# Nanobody substitutions against ribosomal protein bS20

The target was small ribosomal subunit protein bS20 from Planctomycetota.

Target sequence: MPNTESAKKRVRQSAERNARNLWRKRRLKSDTGDFAKAIIGGDPVVAAAEMRKAARTLDKIAATGTIHKNTAARKKSRMAAKLATLTKAK

Starting nanobody, numbered sequentially: QVQLQESGGGLVQAGGSLRLSCAASGYISDGDPMGWYRQAPGKEREFVAAIISVGFTLYADSVKGRFTISRDNAKNTVYLQMNSLKPEDTAVYYCAAVFTSSGTKTYWGQGTQVTVSS

Backbone model:
């Protein structure tokens, strides 16, 4: 039977993993906001830079299992579609 | 930190071609978006083309099919091949690079004049 110290270690490790996932989700919200601001500003090169930053964060979050890889792919595709709208005729 | 120097501008007849170069001093990775903008007299600066990553380029509708953006990472240089030039393409062309490592920063070159005569 596992002892109390093994159970305490497992709880500690789970809490540390959850904290890292929460920090990553907060980073994604920030990165997504930066991309949205860049889209509103209408500058395709700036928006592309912010999209790349948000996409890196999405890949990290998907690697932890916090979101499904298909969710990350869909969000990246939607950002790319928004970016493409900045190149339309004015 | 990063300095951009455009070259290759000049006077060319309509239907002609020019190749613009943008040499970067400092580190530019192939994942850092770079692009070209232009400004005609009395008009606002407008987007022309961007290279975001390998195989990912964007073009303004007005230049699509005529202009090609490319990057040579060994030379830290971005190119704009401009074909089938029109008088409406007359402008100062600016290179830009965007970094996000410590907040979003855009670096601009000083510009190169392109004049297309009819």
């Amino acid at each position: 039977m596992p002892n109390t110290e093994s159970a305490k270690k497992r709880v500690r490790q789970s809490a540390e993993r959850n904290a890292r996932n929460l920090w990553r989700k907060r980073r994604l919200k920030s990165d997504t906001g930066d991309f949205a601001k860049a889209i509103i500003g209408g500058d395709p090169v700036v928006a592309a830079a912010e999209m790349r930053k948000a996409a890196r964060t999405l890949d990290k979050i998907a690697a932890t299992g916090t979101i499904h890889k298909n969710t990350a792919a869909r969000k990246k595709s939607r950002m790319a579609a928004k970016l493409a709208t900045l190149t339309k005729a004015k | 930190q990063v300095q951009l120097q455009e070259s290759g501008g000049g006077l060319v007849q309509a239907g002609g071609s020019l190749r613009l170069s943008c040499a970067a001093s400092g580190y530019i990775s192939d994942g850092d978006p770079m692009g070209w903008y232009r400004q005609a007299p009395g008009k606002e600066r407008e987007f022309v083309a961007a290279i975001i990553s390998v195989g990912f380029t964007l073009y303004a509708d007005s230049v699509k099919g005529r202009f090609t953006i490319s990057r040579d990472n060994a030379k830290n240089t971005v190119y704009l091949q401009m074909n089938s030039l029109k008088p409406e393409d007359t402008a100062v062309y600016y290179c830009a690079a965007v970094f996000t490592s410590s907040g979003t920063k855009t670096y601009w070159g000083q510009g190169t004049q392109v004049t297309v005569s009819s």

None of these binders was made or tested, so all structures and binding effects are predictions.

## CDR1 and CDR2

The first step, G35I+I52V, was predicted to be very harmful. In the parent (the best design so far), G35 grazed target V45 and I52 rested against target A48. The variant could not be placed reliably. A branched side chain replacing glycine may have crowded V45, though shortening I52 could also have mattered.

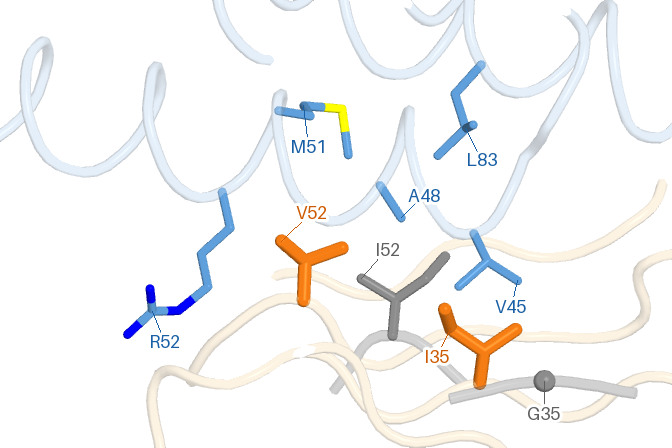
G35I+I52V near target V45 and A48, with old side chains gray, new ones orange and target residues blue. Throughout, dashed lines are the polar contacts of just the one model drawn; some don't hold up in repeat predictions, and the text doesn't count them.

P33R+F56L+L58Q was also predicted to do severe harm. The parent's P33 lay against target A48 and A49, F56 against target M51, and L58 against target L83 and T87. No dependable complex emerged, perhaps because charged arginine and polar glutamine suited these largely nonpolar surfaces poorly.

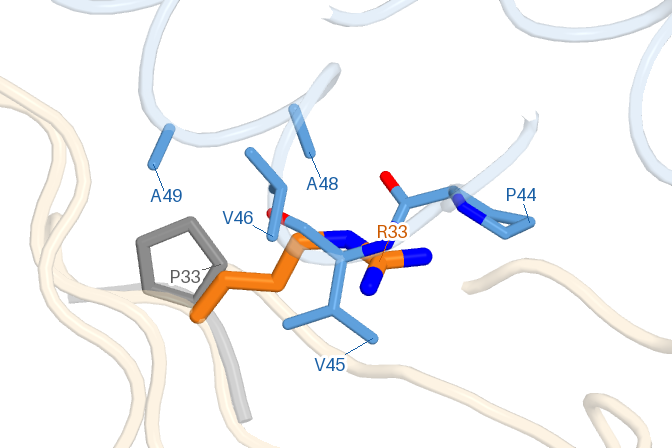
P33R, overlaid on the parent's pose, near target A48 and A49.

For G31S+P33Q+F56G+L58Y, the prediction was again very harmful. Binder G31 had made a backbone hydrogen bond to target R52, and the other positions had supplied nonpolar contacts. With so much changed and the binding mode uncertain, no single substitution could be blamed.

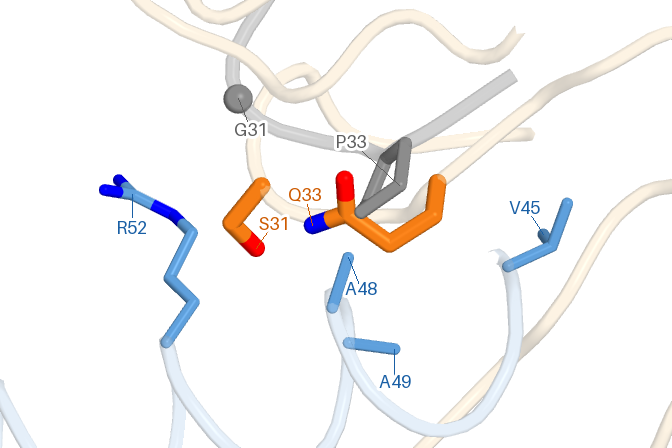
G31S+P33Q near target A48, A49 and R52.

A50Y+I52L+Y59P+T106I was predicted to be harmful, though less drastically. Binder A50, Y59 and T106 had only brushed target V45, T87 and V46, respectively, while I52 met target A48. The variant had no trustworthy placement. Tyrosine might have been too bulky, or proline might have disturbed the binder's backbone.

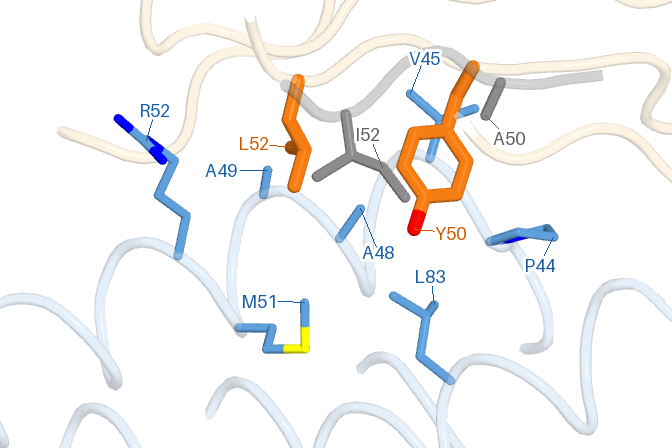
A50Y+I52L near target V45 and A48.

The next step, I52S+F56R+Y59D, was likewise predicted to be harmful. Binder S52 and R56 made no lasting contacts where their predecessors had met target A48 and M51, and D59 remained marginal at target T87. The likely cost was giving up nonpolar contact without gaining a polar partner.

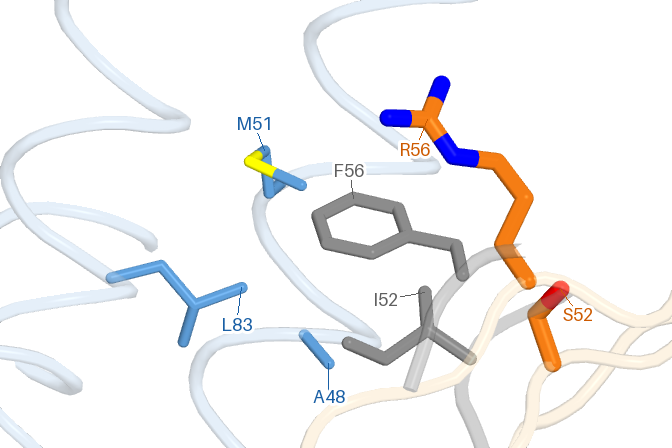
I52S+F56R near target A48 and M51.

## CDR3 and its CDR2 neighbors

F56L+T100D was predicted to be strongly harmful. Binder F56 had touched target M51, and T100 had touched target A49. The variant's orientation was unresolved, but an aspartate at 100 would have sat near target E50, where like charges could repel.

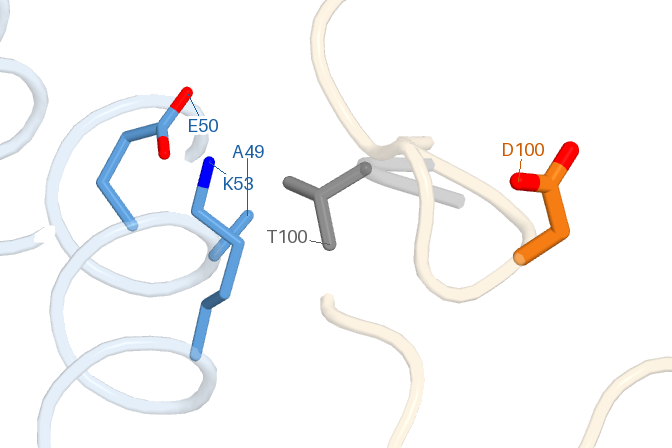
T100D, overlaid on the parent's pose, near target A49, E50 and K53.

F56A+V98A was predicted to be helpful and became the parent. Binder A56 gave up target M51, while A98 kept target V45 and V46 but released A49. Elsewhere, binder I52 reached target L83, T100 gained target E50 and K53, and F47 lost target V45. The smaller side chains may have let the surfaces settle differently, although neither substitution was tried alone.

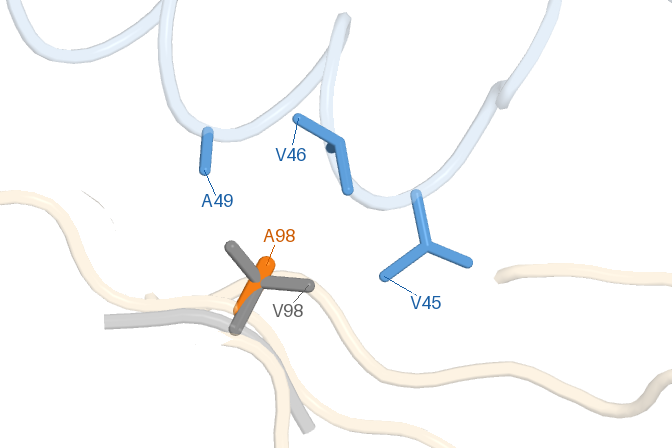
V98A near target V45, V46 and A49.

On this new parent, S53D+T104M was predicted to be very harmful. Binder S53 had no persistent partner, whereas T104 hydrogen-bonded to target E50. Methionine lacks threonine's hydroxyl, but without a reliable model of the complex, the cause remained open.

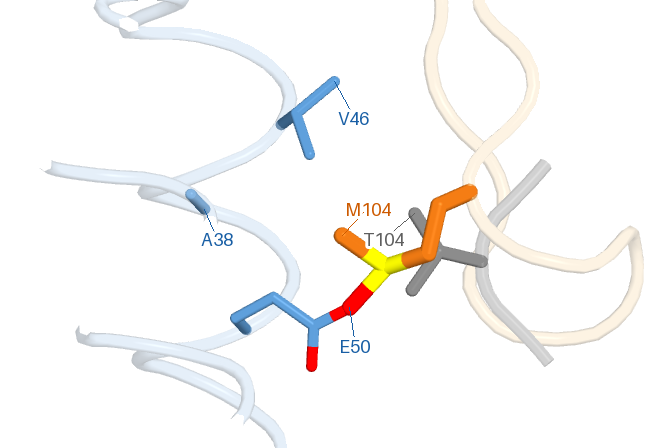
T104M near target A38, V46 and E50.

I52T+S53D+T104M drew a similarly harmful prediction, far below the parent. It repeated the previous pair and put a smaller, more polar residue where binder I52 had contacted target A48 and L83. Threonine did not rescue the pair, and the placement stayed uncertain.

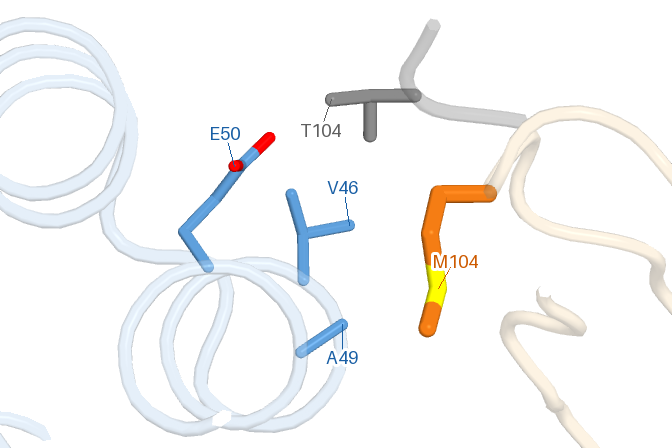
T104M, overlaid on the parent's pose, near target V46, A49 and E50.

Severe harm was predicted for G31P+T104L, which gave no credible complex. Both positions had hydrogen-bonded to the target, G31 to R52 through its backbone and T104 to E50. Proline restricts the backbone and may have reshaped CDR1, while leucine offers no side-chain hydrogen bond.

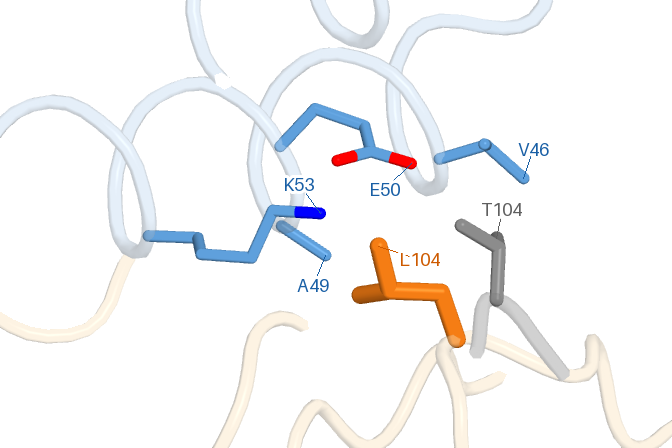
T104L near target V46, E50 and K53.

## The surface around target V45

I52L+L58I+Y59D+A96I was predicted to be harmful. Binder L52 kept target A48 but lost L83, I58 retained target L83 and T87, and D59 still only skimmed T87. Binder I96 pressed more closely on target V45 than alanine had. However, binder Y37 lost its packing against target D43 and its hydrogen bond to the V45 backbone, and A98 lost target V46. The added bulk at 96 may have displaced these neighbors.

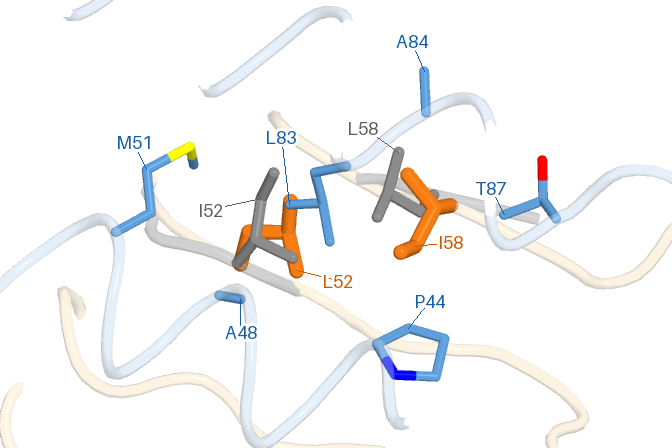
I52L+L58I near target A48, L83 and T87.

P33F+A97V+F99L+T104I was predicted to be highly harmful, and its position on the target was unclear. In the parent, P33 met target A48 and A49, A97 and F99 lightly touched target V45 and A49, and T104 bonded to target E50. Crowding by phenylalanine at 33 was one plausible explanation, consistent with the earlier arginine and glutamine variants.

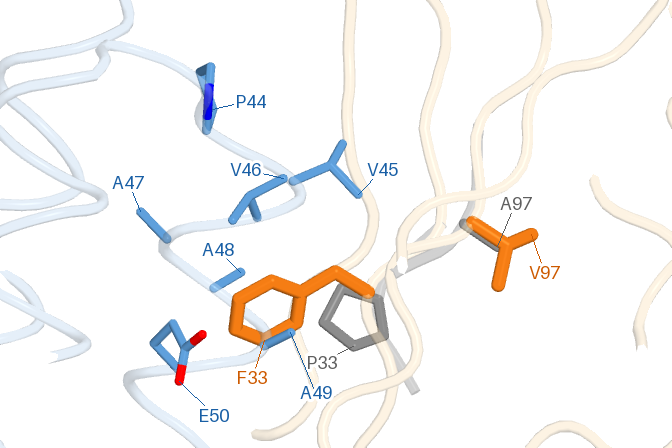
P33F+A97V, overlaid on the parent's pose, near target V45, A48 and A49.

With G31A+A98K, the predicted effect was very harmful, and no reliable arrangement was found. Binder G31 had bonded to target R52, and A98 had sat against target V45 and V46. A long, charged lysine seemed a poor match for those valines, although its effect was not isolated.

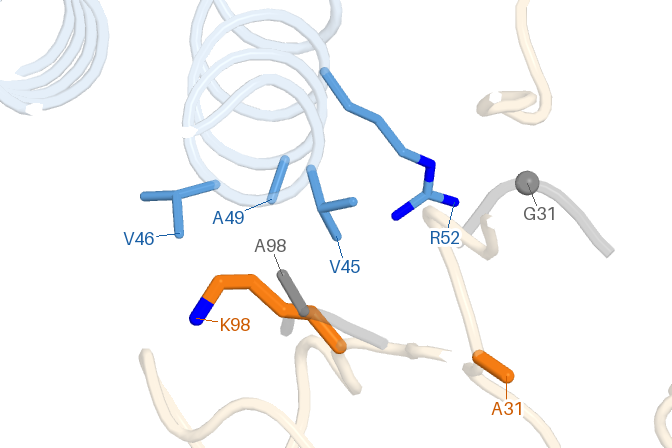
G31A+A98K near target V45, V46 and R52.

## The surface around target R52

P33A+I52T+S53D was predicted to be helpful and was carried forward. Binder A33 kept target A48 and A49 and added V45. Binder T52 traded target A48 and L83 for R52, which binder V54 also contacted, and the previously unengaged D53 formed salt bridges with target R52 and R56. In exchange, target R52 lost its hydrogen bond to binder G31 and salt bridge to binder D32, and binder Y37 stopped packing against target D43.

An acid suited the paired arginines, yet I52T and S53D had fared badly alongside T104M. Their value therefore seemed to depend on context, possibly on alanine at 33 or threonine at 104.

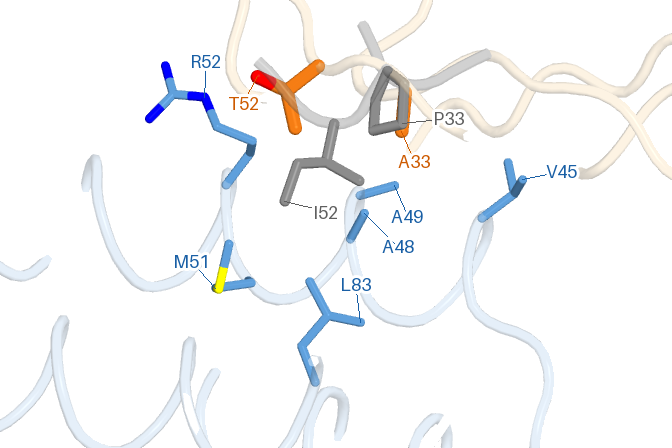
P33A+I52T near target V45, A48, A49 and R52.

M34I+T52L+T100W+T104N was predicted to be very harmful. Binder M34 had been peripheral to target V45, T52 had met target R52, T100 had nestled against target A49, E50 and K53, and T104 had bonded to E50. The variant could not be positioned with confidence. Tryptophan may have overfilled the space at 100, among other possible causes.

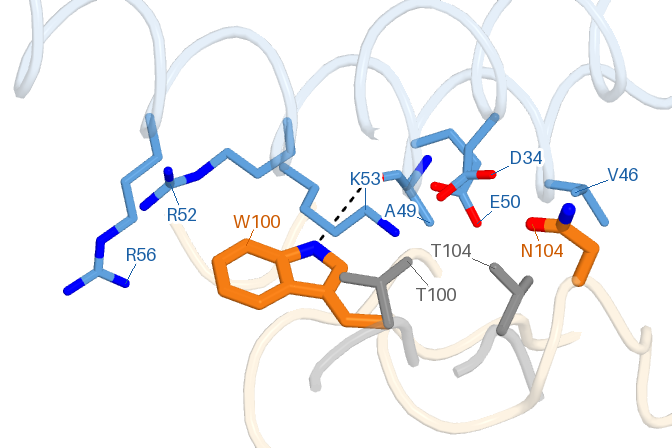
T100W+T104N near target A49, E50 and K53.

G35Y+T52V was predicted to be severely harmful too, leaving no convincing complex. Valine is about the size of the threonine that had contacted target R52, whereas tyrosine greatly enlarged a position just touching target V45. As with G35I, crowding was plausible, but both variants also carried valine at 52.

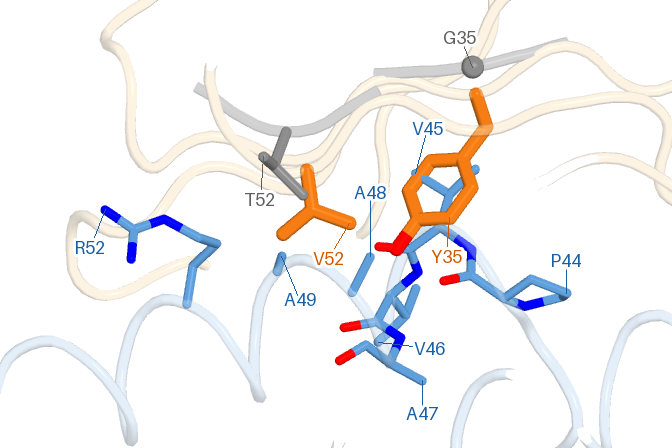
G35Y+T52V, overlaid on the parent's pose, near target V45 and R52.

## The CDR3 edge near target E50

G31A+S102L+T104M+T106A was predicted to be helpful and was kept. Binder M104 gave up threonine's hydrogen bond to target E50 but still lay against that residue and reached target D34, K37 and A38. Positions 31 and 102 had no stable contacts before or after. Binder A106 only grazed target D43 and V46, where threonine had packed against V46, and A98 also lost V46.

Methionine's long, flexible chain offered the most visible explanation. Still, T104M had appeared in harmful combinations on the earlier parent, so any benefit probably depended on the accompanying changes.

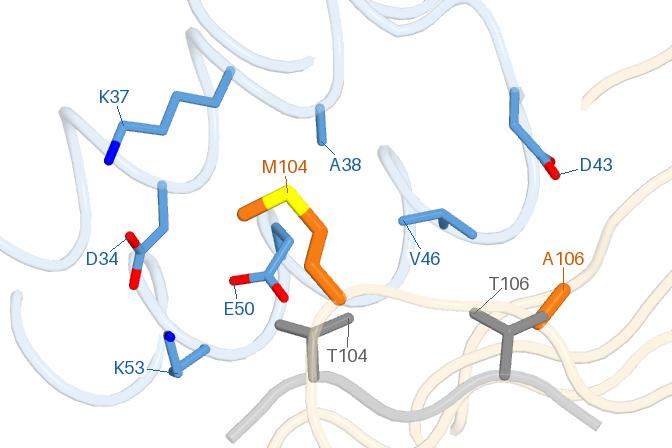
T104M+T106A near target D34, K37, A38, V46 and E50.

## The whole interface

That step gave the best design overall, with a confidently modelled interface and a predicted outcome far better than the start. It carried G31A+P33A+I52T+S53D+F56A+V98A+S102L+T104M+T106A.

Final sequence: QVQLQESGGGLVQAGGSLRLSCAASGYISDADAMGWYRQAPGKEREFVAAITDVGATLYADSVKGRFTISRDNAKNTVYLQMNSLKPEDTAVYYCAAAFTSLGMKAYWGQGTQVTVSS

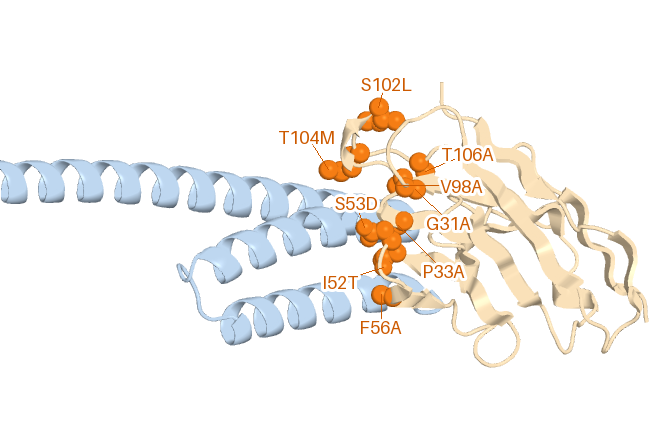
The final complex, with the target pale blue, the binder pale orange and substituted side chains as orange spheres.

The predictions favored small binder side chains over target V45, A48 and A49: alanine at 33 and 98, with G35 and A96 left alone. Beside them, binder Y37 hydrogen-bonded to target D43 and the V45 backbone, F47 covered target P44 and T87, and L58 supplied nonpolar contact with target L83 and T87. A large residue at binder position 56 was dispensable.

At target R52 and R56, the models favored acids, with binder D53 bridging to both and D32 to R56, supported by T52 and V54 against R52. They also favored compact, neutral T100 against target A49, E50 and K53. Flexible M104 reached target D34, K37 and A38, but was favored only in the final combination.

The predictions argued against bulky or charged residues over the central valines and alanines, aspartate or tryptophan at binder position 100, and polar replacements on the nonpolar contacts that found no new partner. Because every step changed several residues, these preferences apply most safely to the combinations modelled.